Biochemist: Our target is cuticular protein 47Eg from Drosophila melanogaster. The site spans strands rich in aromatic residues, a proline-rich loop and a helix.

The target sequence is NEDANVLRAEQQVNVDGFAYAVELDNSVNVQQKGDLNGEEWVVKGSQSWTSPENVPVSIQYIADANGYQVVSANPPLPTPPPIPEAIQRSLEYIAAHPPSQ

The starting minibinder, 63 residues long, is MDEDEFIEIVEEALKEILKEDPDGEGLQEAHRLLKYLTQTNGSKNTPKLAIAFNQVLIEALAS

The two are predicted to dock like this:
């Protein structure tokens, strides 16, 4: 069994907020917190781990009314590759059947 | 489609992207997909997509 084990998992859900934290025994540490700011949710989170090359990776993001944005990344994120054909088909399906209501 | 179905379709796409390379080009591709979808499909799904991405990423990094 090569799957990592959970060292800590915590979750709190309230009407106006939530918090989520997971730590794995393979150095993965993820935290996410959502708060209701007026009528809009703001989700902030961080992700960190050590890559197979022994490089520490950390990422912080915010997801709000302006969309999902990476606030910081260390090391800096590379230029994204072209979208794979299979994913393009999923995007086309979503465009033809957009979410609403 | 309803919002739950939309979230599930996005989760499947993220799983495929992160399956091969969850801490390199796959991770960057996932971030770009999430940014694109949150900008094109309305702001109300943005928190749910961020939550879904986080769960899928944890599973990919755990394996």
């Amino acid at each position: 069994n090569e799957d990592a084990n959970v060292l800590r998992a915590e979750q709190q859900v309230n009407v106006d907020g939530f918090a989520y934290a997971v730590e794995l025994d393979n150095s993965v540490n993820v935290q996410q917190k959502g708060d209701l700011n007026g009528e809009e949710w703001v989700v902030k989170g961080s992700q960190s781990w050590t890559s197979p090359e022994n490089v520490p990776v950390s990422i912080q993001y915010i997801a709000d009314a302006n969309g999902y944005q990476v606030v910081s990344a260390n090391p800096p994120l590379p230029t994204p590759p072209p979208i794979p054909e299979a994913i393009q088909r999923s995007l086309e399906y979503i465009a033809a059947h957009p979410p609403s209501q | 489609m309803d919002e739950d179905e939309f979230i599930e379709i996005v989760e499947e796409a993220l799983k495929e992207i992160l399956k091969e390379d969850p801490d390199g080009e796959g991770l960057q591709e996932a971030h770009r997909l999430l940014k694109y979808l949150t900008q094109t499909n309305g702001s109300k799904n943005t928190p749910k997509l961020a939550i879904a991405f986080n769960q899928v990423l944890i599973e990919a990094l755990a394996s």

Structural biologist: The structures and binding changes all come from a model's predictions, with nothing measured. Each step is compared with the reference, the best design so far.

Biochemist: Would Asn54 to Gln with Ala62 to Met, in the binder's third helix, be a gain or a loss?

Structural biologist: Neither is predicted, so both are set aside. Gln54 keeps the hydrogen bond to target Gln47 and adds bonds to Tyr61 and the Gln31 backbone. Met62 reaches target Val6 and Leu24. Contacts lost elsewhere may offset these additions.

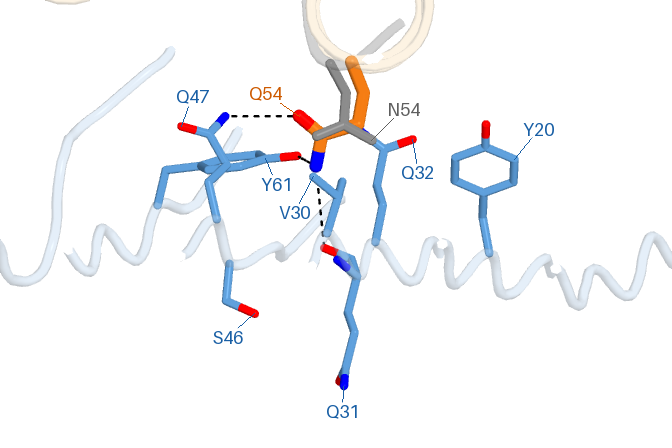
Asn54 to Gln, with the old side chain gray, the new one orange, and target residues including Gln31, Gln47 and Tyr61 blue. Each close-up shows one of several predicted models, with close polar atoms joined by dashes; the discussion ignores those that don't recur across predictions.

Biochemist: If we introduce Glu29 to Tyr and His31 to Phe in the second helix, should we expect improvement?

Structural biologist: No, expect no meaningful change. Tyr29 adds hydrogen bonds to the target backbone at Pro81 and Pro82, while Phe31 cannot make histidine's bond to target Tyr68. The reference stands.

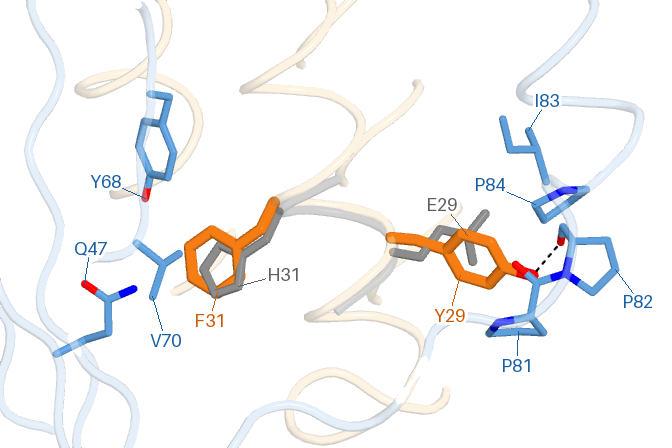
Glu29 to Tyr and His31 to Phe, with target Tyr68, Val70, Pro81 and Pro82.

Biochemist: Do Leu34 to Val and Ala50 to Tyr, in the second and third helices, make the binder less effective?

Structural biologist: No, equally effective in the model, and neither is kept. Valine touches target Tyr68 as leucine does. Tyr50 adds packing against target Val43, Ala63 and Tyr68, without a net benefit for the pair.

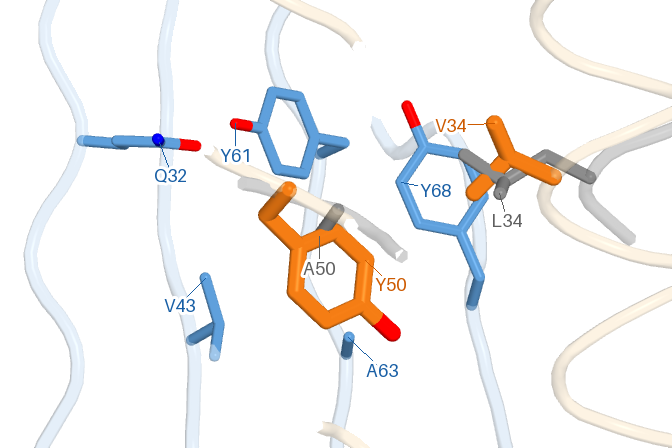
Leu34 to Val and Ala50 to Tyr, with target Val43, Ala63 and Tyr68.

Biochemist: Tell me whether binding rises after Ala50 to Ile and Leu61 to Ala, both in the third helix.

Structural biologist: No, predicted binding stays flat, and the reference holds. Ile50 meets target Val43, Tyr61 and Tyr68 but loses the backbone hydrogen bond to Gln32. Ala61 gives up leucine's packing against target Val28 and Trp49.

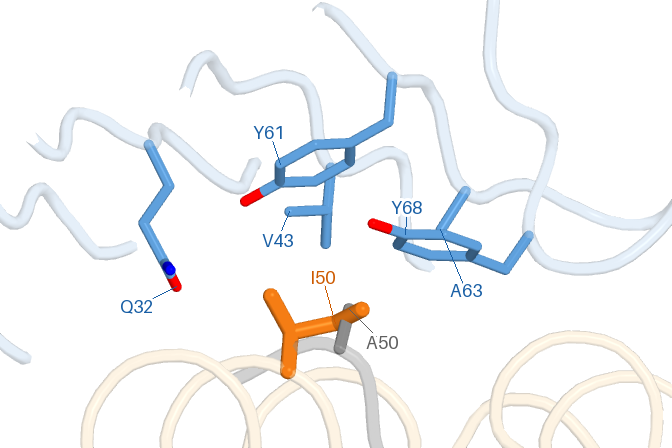
Ala50 to Ile, with target Gln32, Val43, Tyr61 and Tyr68.

Biochemist: Would Ser43 to Ala, in the loop before the third helix, and Leu61 to Phe help or hurt?

Structural biologist: Neither, really, by prediction, so we keep the starting design. Ala43 still rests against target Ala65, and Phe61 meets target Asn26, Val28 and Trp49 as leucine does.

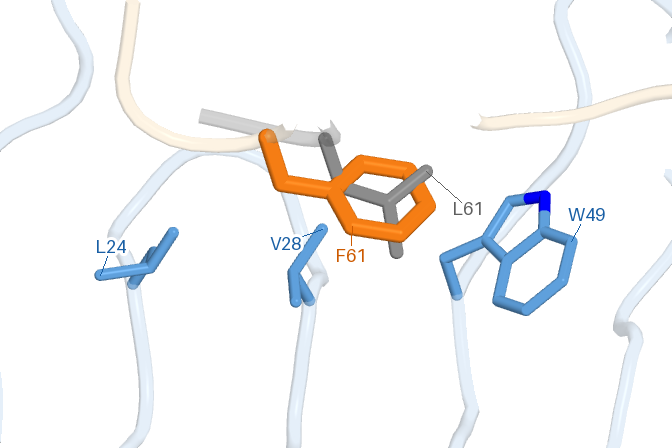
Leu61 to Phe, with target Leu24, Val28 and Trp49.

Biochemist: Is Glu29 to Phe with Thr46 to Asn, early in the third helix, a neutral change?

Structural biologist: Yes, it is computed as neutral and not retained. Phe29 spreads over the target's proline-rich loop and Ile87. Asn46 trades packing against target Ala63 and Gly67 for a hydrogen bond to the Asp64 backbone.

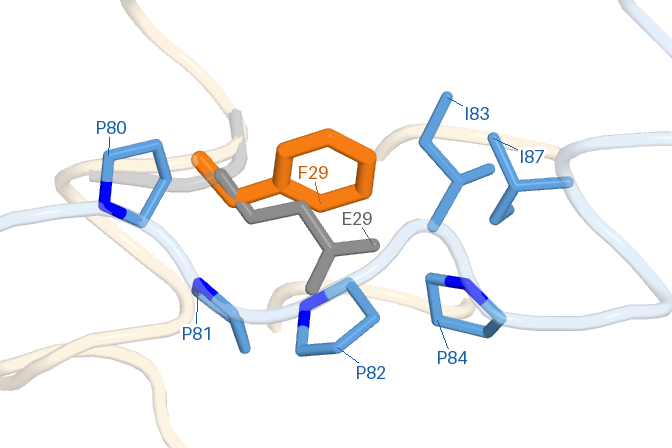
Glu29 to Phe, with target Pro80, Pro81, Ile83, Pro84 and Ile87.

Biochemist: Is Leu27 to Val, in the second helix, with Ser43 to Ala a gain or a loss?

Structural biologist: A predicted gain, and both enter the reference. The shorter Val27 keeps target Trp49 but lets go of Ile59. Ala43 stays against target Ala65, and binder Thr46 picks up target Tyr68. These small shifts don't clearly explain the gain.

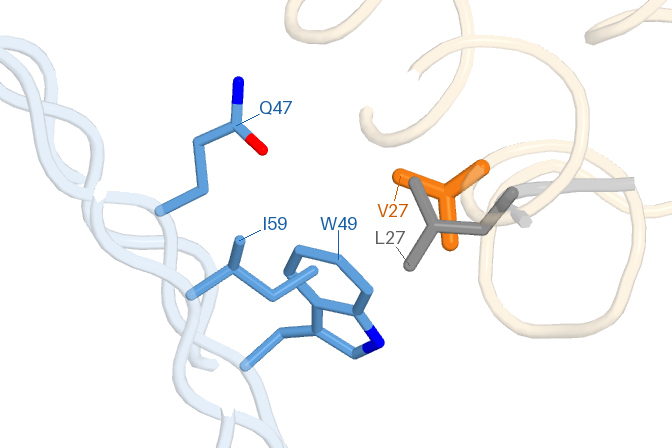
Leu27 to Val, with target Gln47, Trp49 and Ile59.

Biochemist: Should we expect improvement from Thr46 to His and its neighbour Pro47 to Ile?

Structural biologist: No, expect a decline, so both are dropped. His46 bonds to the target's Asp64 backbone but leaves Gly67 and Tyr68. Ile47 keeps target Trp41 and adds Phe18 and Val43. Histidine may be too bulky, or proline may suit the start of the helix better.

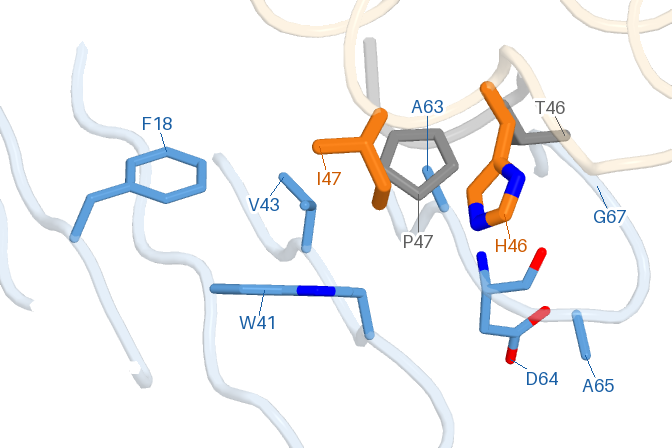
Thr46 to His and Pro47 to Ile, with target Phe18, Trp41, Val43 and Asp64.

Biochemist: Do Asp2 to Gln, in the opening loop, and Phe6 to Thr, in the first helix, make the binder less effective?

Structural biologist: Yes, less effective as modelled, and neither stays. Asp2 only grazes the target, and Gln2 has no lasting contact. Thr6 keeps target Ile94 but loses Pro99, while binder Met1 slips off target Tyr93 and Ile94. The large ring may help seat this end.

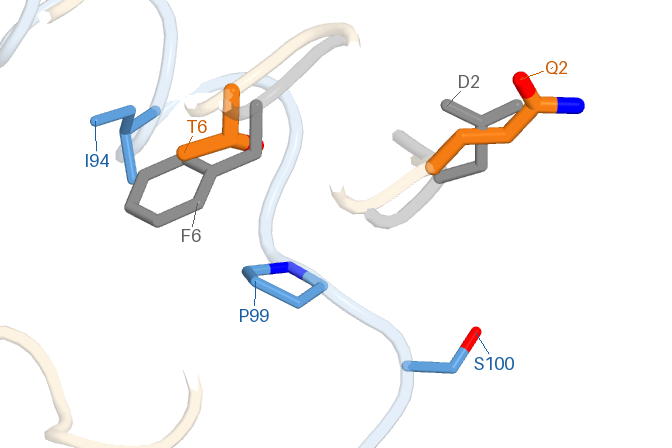
Asp2 to Gln and Phe6 to Thr, with target Ile94, Pro99 and Ser100.

Biochemist: Does binding rise after Arg32 to Met, in the second helix, and Ile51 to Pro, in the third?

Structural biologist: No, it is predicted to fall, leaving the reference unchanged. Met32 still touches target Pro80 but lacks arginine's hydrogen bond to the Pro81 backbone. Pro51 retains target Phe18, though proline within a helix may distort it. Either could be responsible.

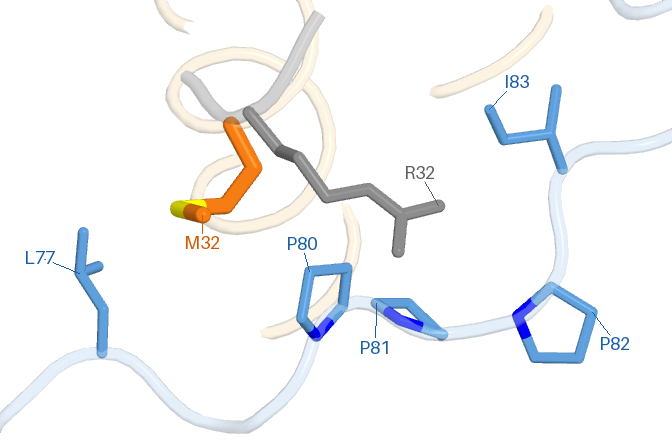
Arg32 to Met, with target Pro80, Pro81 and Pro82.

Biochemist: Would Thr46 to Ala with Ala62 to Met help or hurt?

Structural biologist: Help, according to the model, and both carry forward. Ala46 keeps target Ala63, Gly67 and Tyr68 with less bulk, which may suit a close approach to glycine. Met62 exchanges a backbone bond with target Ala4 for hydrophobic contact with Val6. Neither replacement can take sole credit.

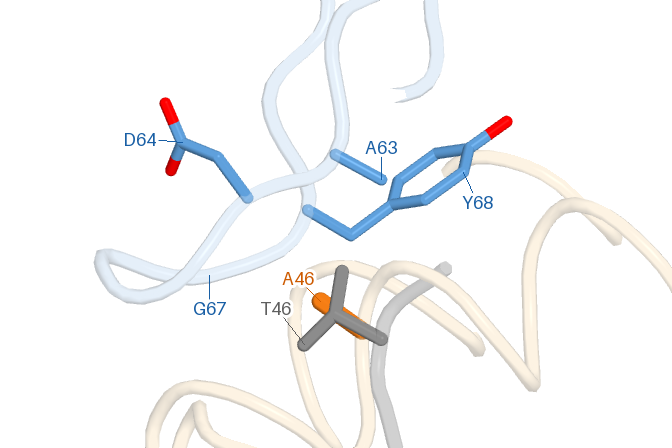
Thr46 to Ala, with target Ala63, Gly67 and Tyr68.

Biochemist: Is Leu61 to Phe with Ser63 to Asn, at the binder's tail, neutral?

Structural biologist: No, it is predicted to be slightly beneficial, and becomes the reference. Phe61 touches target Val28 as leucine does, and Asn63, like serine, only brushes target Asn1 and Glu2. The contacts leave this small gain unexplained.

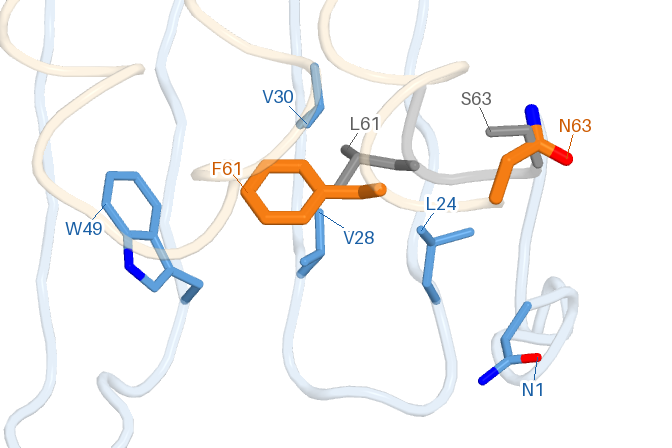
Leu61 to Phe and Ser63 to Asn, with target Asn1, Val28 and Trp49.

Biochemist: Would Pro47 to Phe with Phe61 to Leu be a gain or a loss?

Structural biologist: A computed loss, so Pro47 and Phe61 stay. Phe47 keeps target Trp41 and adds Val43, but loses Ala63 and Asp64. Leu61 still meets target Val28. This again suggests a preference for proline at 47, although undoing Phe61 may contribute.

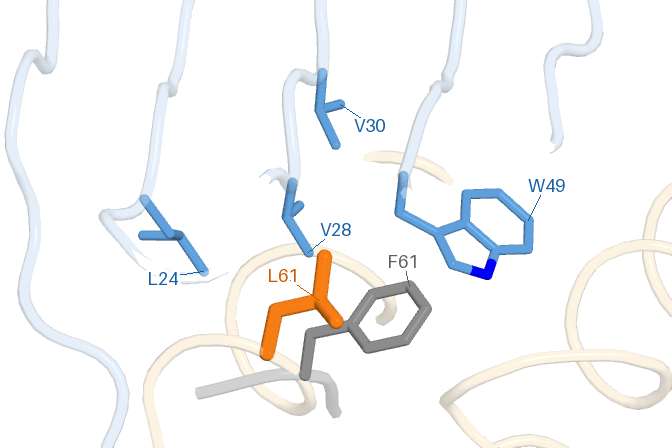
Phe61 to Leu, with target Leu24, Val28 and Trp49.

Biochemist: With Lys35 to Leu, in the second helix, and Ala43 to Tyr, should the binder improve?

Structural biologist: No, expect a decline, and the reference holds. Either side chain at 35 merely skims the target around Tyr68. Tyr43 loses alanine's contact with target Asn66 and finds no stable partner, so a large ring may fit this loop poorly.

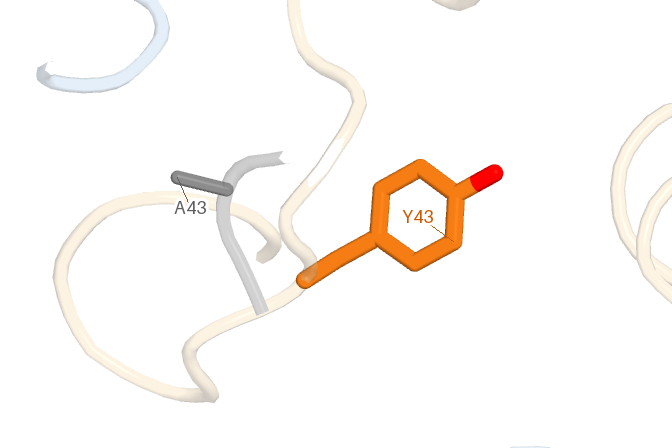
Ala43 to Tyr, with the old binder laid onto the new pose and no target residue close enough to draw.

Biochemist: Do Gln39 to Lys, in the second helix, and Asn54 to Gln make the binder less effective?

Structural biologist: No, more effective by prediction, and both are adopted. Residue 39 has no consistent target contact before or after. Asn54 touches target Gln32, whereas the longer Gln54 also hydrogen bonds to target Tyr20, Gln47, Tyr61 and the Gln31 backbone. That network is a plausible cause, but Gln54 with Met62 is neutral in the starting design, so Lys39 or the other retained replacements may matter.

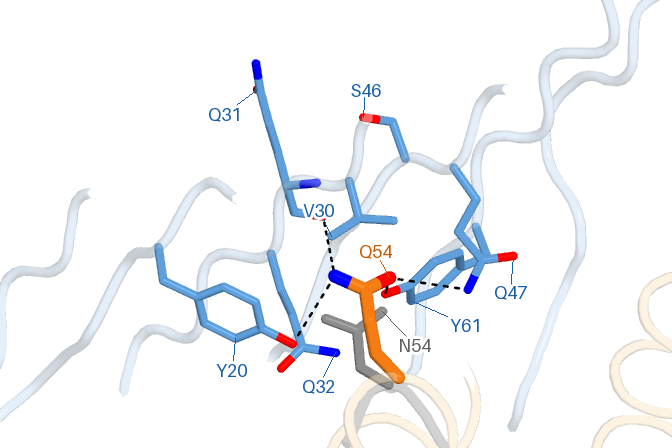
Asn54 to Gln, with target Tyr20, Gln31, Gln47 and Tyr61.

Biochemist: Tell me whether binding rises after Val10 to Thr and Gln28 to Met, in the first and second helices.

Structural biologist: No, modelled binding falls, and neither is kept. Thr10 loses valine's faint contact with target Ile94. Met28 keeps target Leu77 and Pro78 and adds Ile59. Binder Met1 comes away from target Tyr93, Ile94 and His97, which may outweigh that addition.

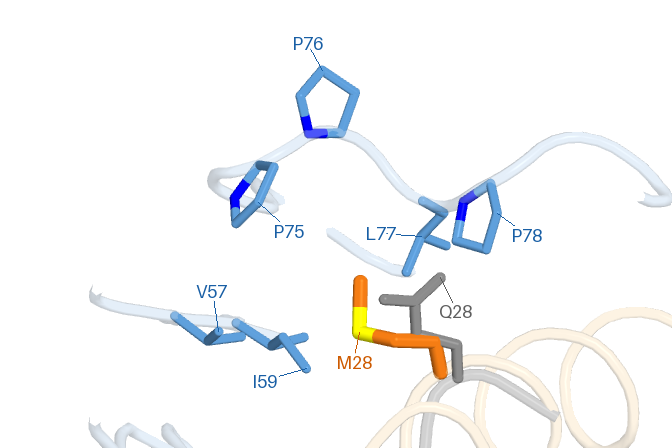
Gln28 to Met, with target Ile59, Leu77 and Pro78.

Biochemist: Would Lys44 to His, in the loop before the third helix, and Met62 to Tyr help or hurt?

Structural biologist: Hurt, with a large predicted loss, so both are discarded. His44 still touches target Gln101 but loses lysine's hydrogen bonds to the Ser100 and Gln101 backbone. Tyr62 keeps target Val6 but loses Leu24 and the backbone bond to Ala4, both present in the current reference. Flexible side chains may reach these ends of the target better than rings.

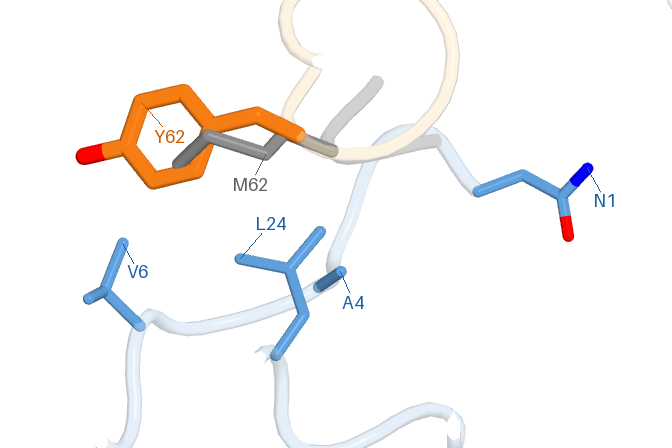
Met62 to Tyr, with target Ala4, Val6 and Leu24.

Biochemist: Which design is best overall?

Structural biologist: The one carrying Val27, Lys39, Ala43, Ala46, Gln54, Phe61, Met62 and Asn63. It is predicted to bind far better than the start, with a confidently modelled interface.

Its sequence is MDEDEFIEIVEEALKEILKEDPDGEGVQEAHRLLKYLTKTNGAKNAPKLAIAFQQVLIEAFMN

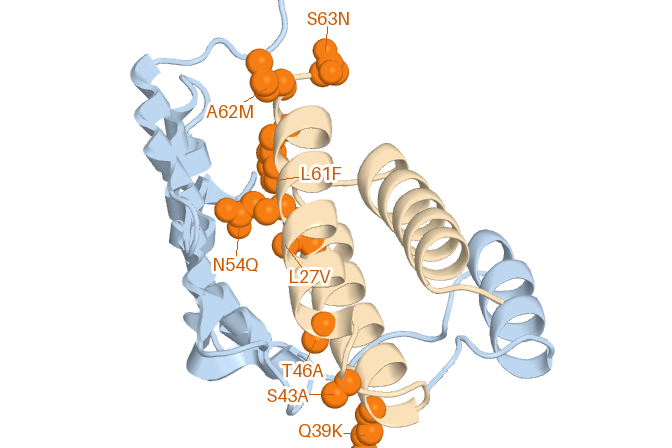
The final complex, with the target pale blue, the binder pale orange and side chains that differ from the start as orange spheres.

Biochemist: What does this target want from a binder?

Structural biologist: The predictions favor hydrophobic Met1, Phe6 and Ile9 around target Ile94, and His31, Leu34, Thr38 and Phe53 packed around target Tyr68, with histidine and threonine supplying hydrogen bonds. Along the target's strands, they favor compact Val27, a polar Gln54 long enough to reach Tyr20, Gln47 and Tyr61 on the target, and hydrophobic Ile51, Ile58, Phe61 and Met62. Around the start of the binder's third helix, they favor small residues at 43 and 46, lysine at 44 and proline at 47.

They argue against shrinking Phe6, adding bulk at 43 or 47, putting proline at 51, or placing rings at 44 and 62, though each warning rests on paired replacements. Extra packing at 29 or 50 brings no predicted advantage in these pairs, so judge a new contact together with what the rest of the interface gives up.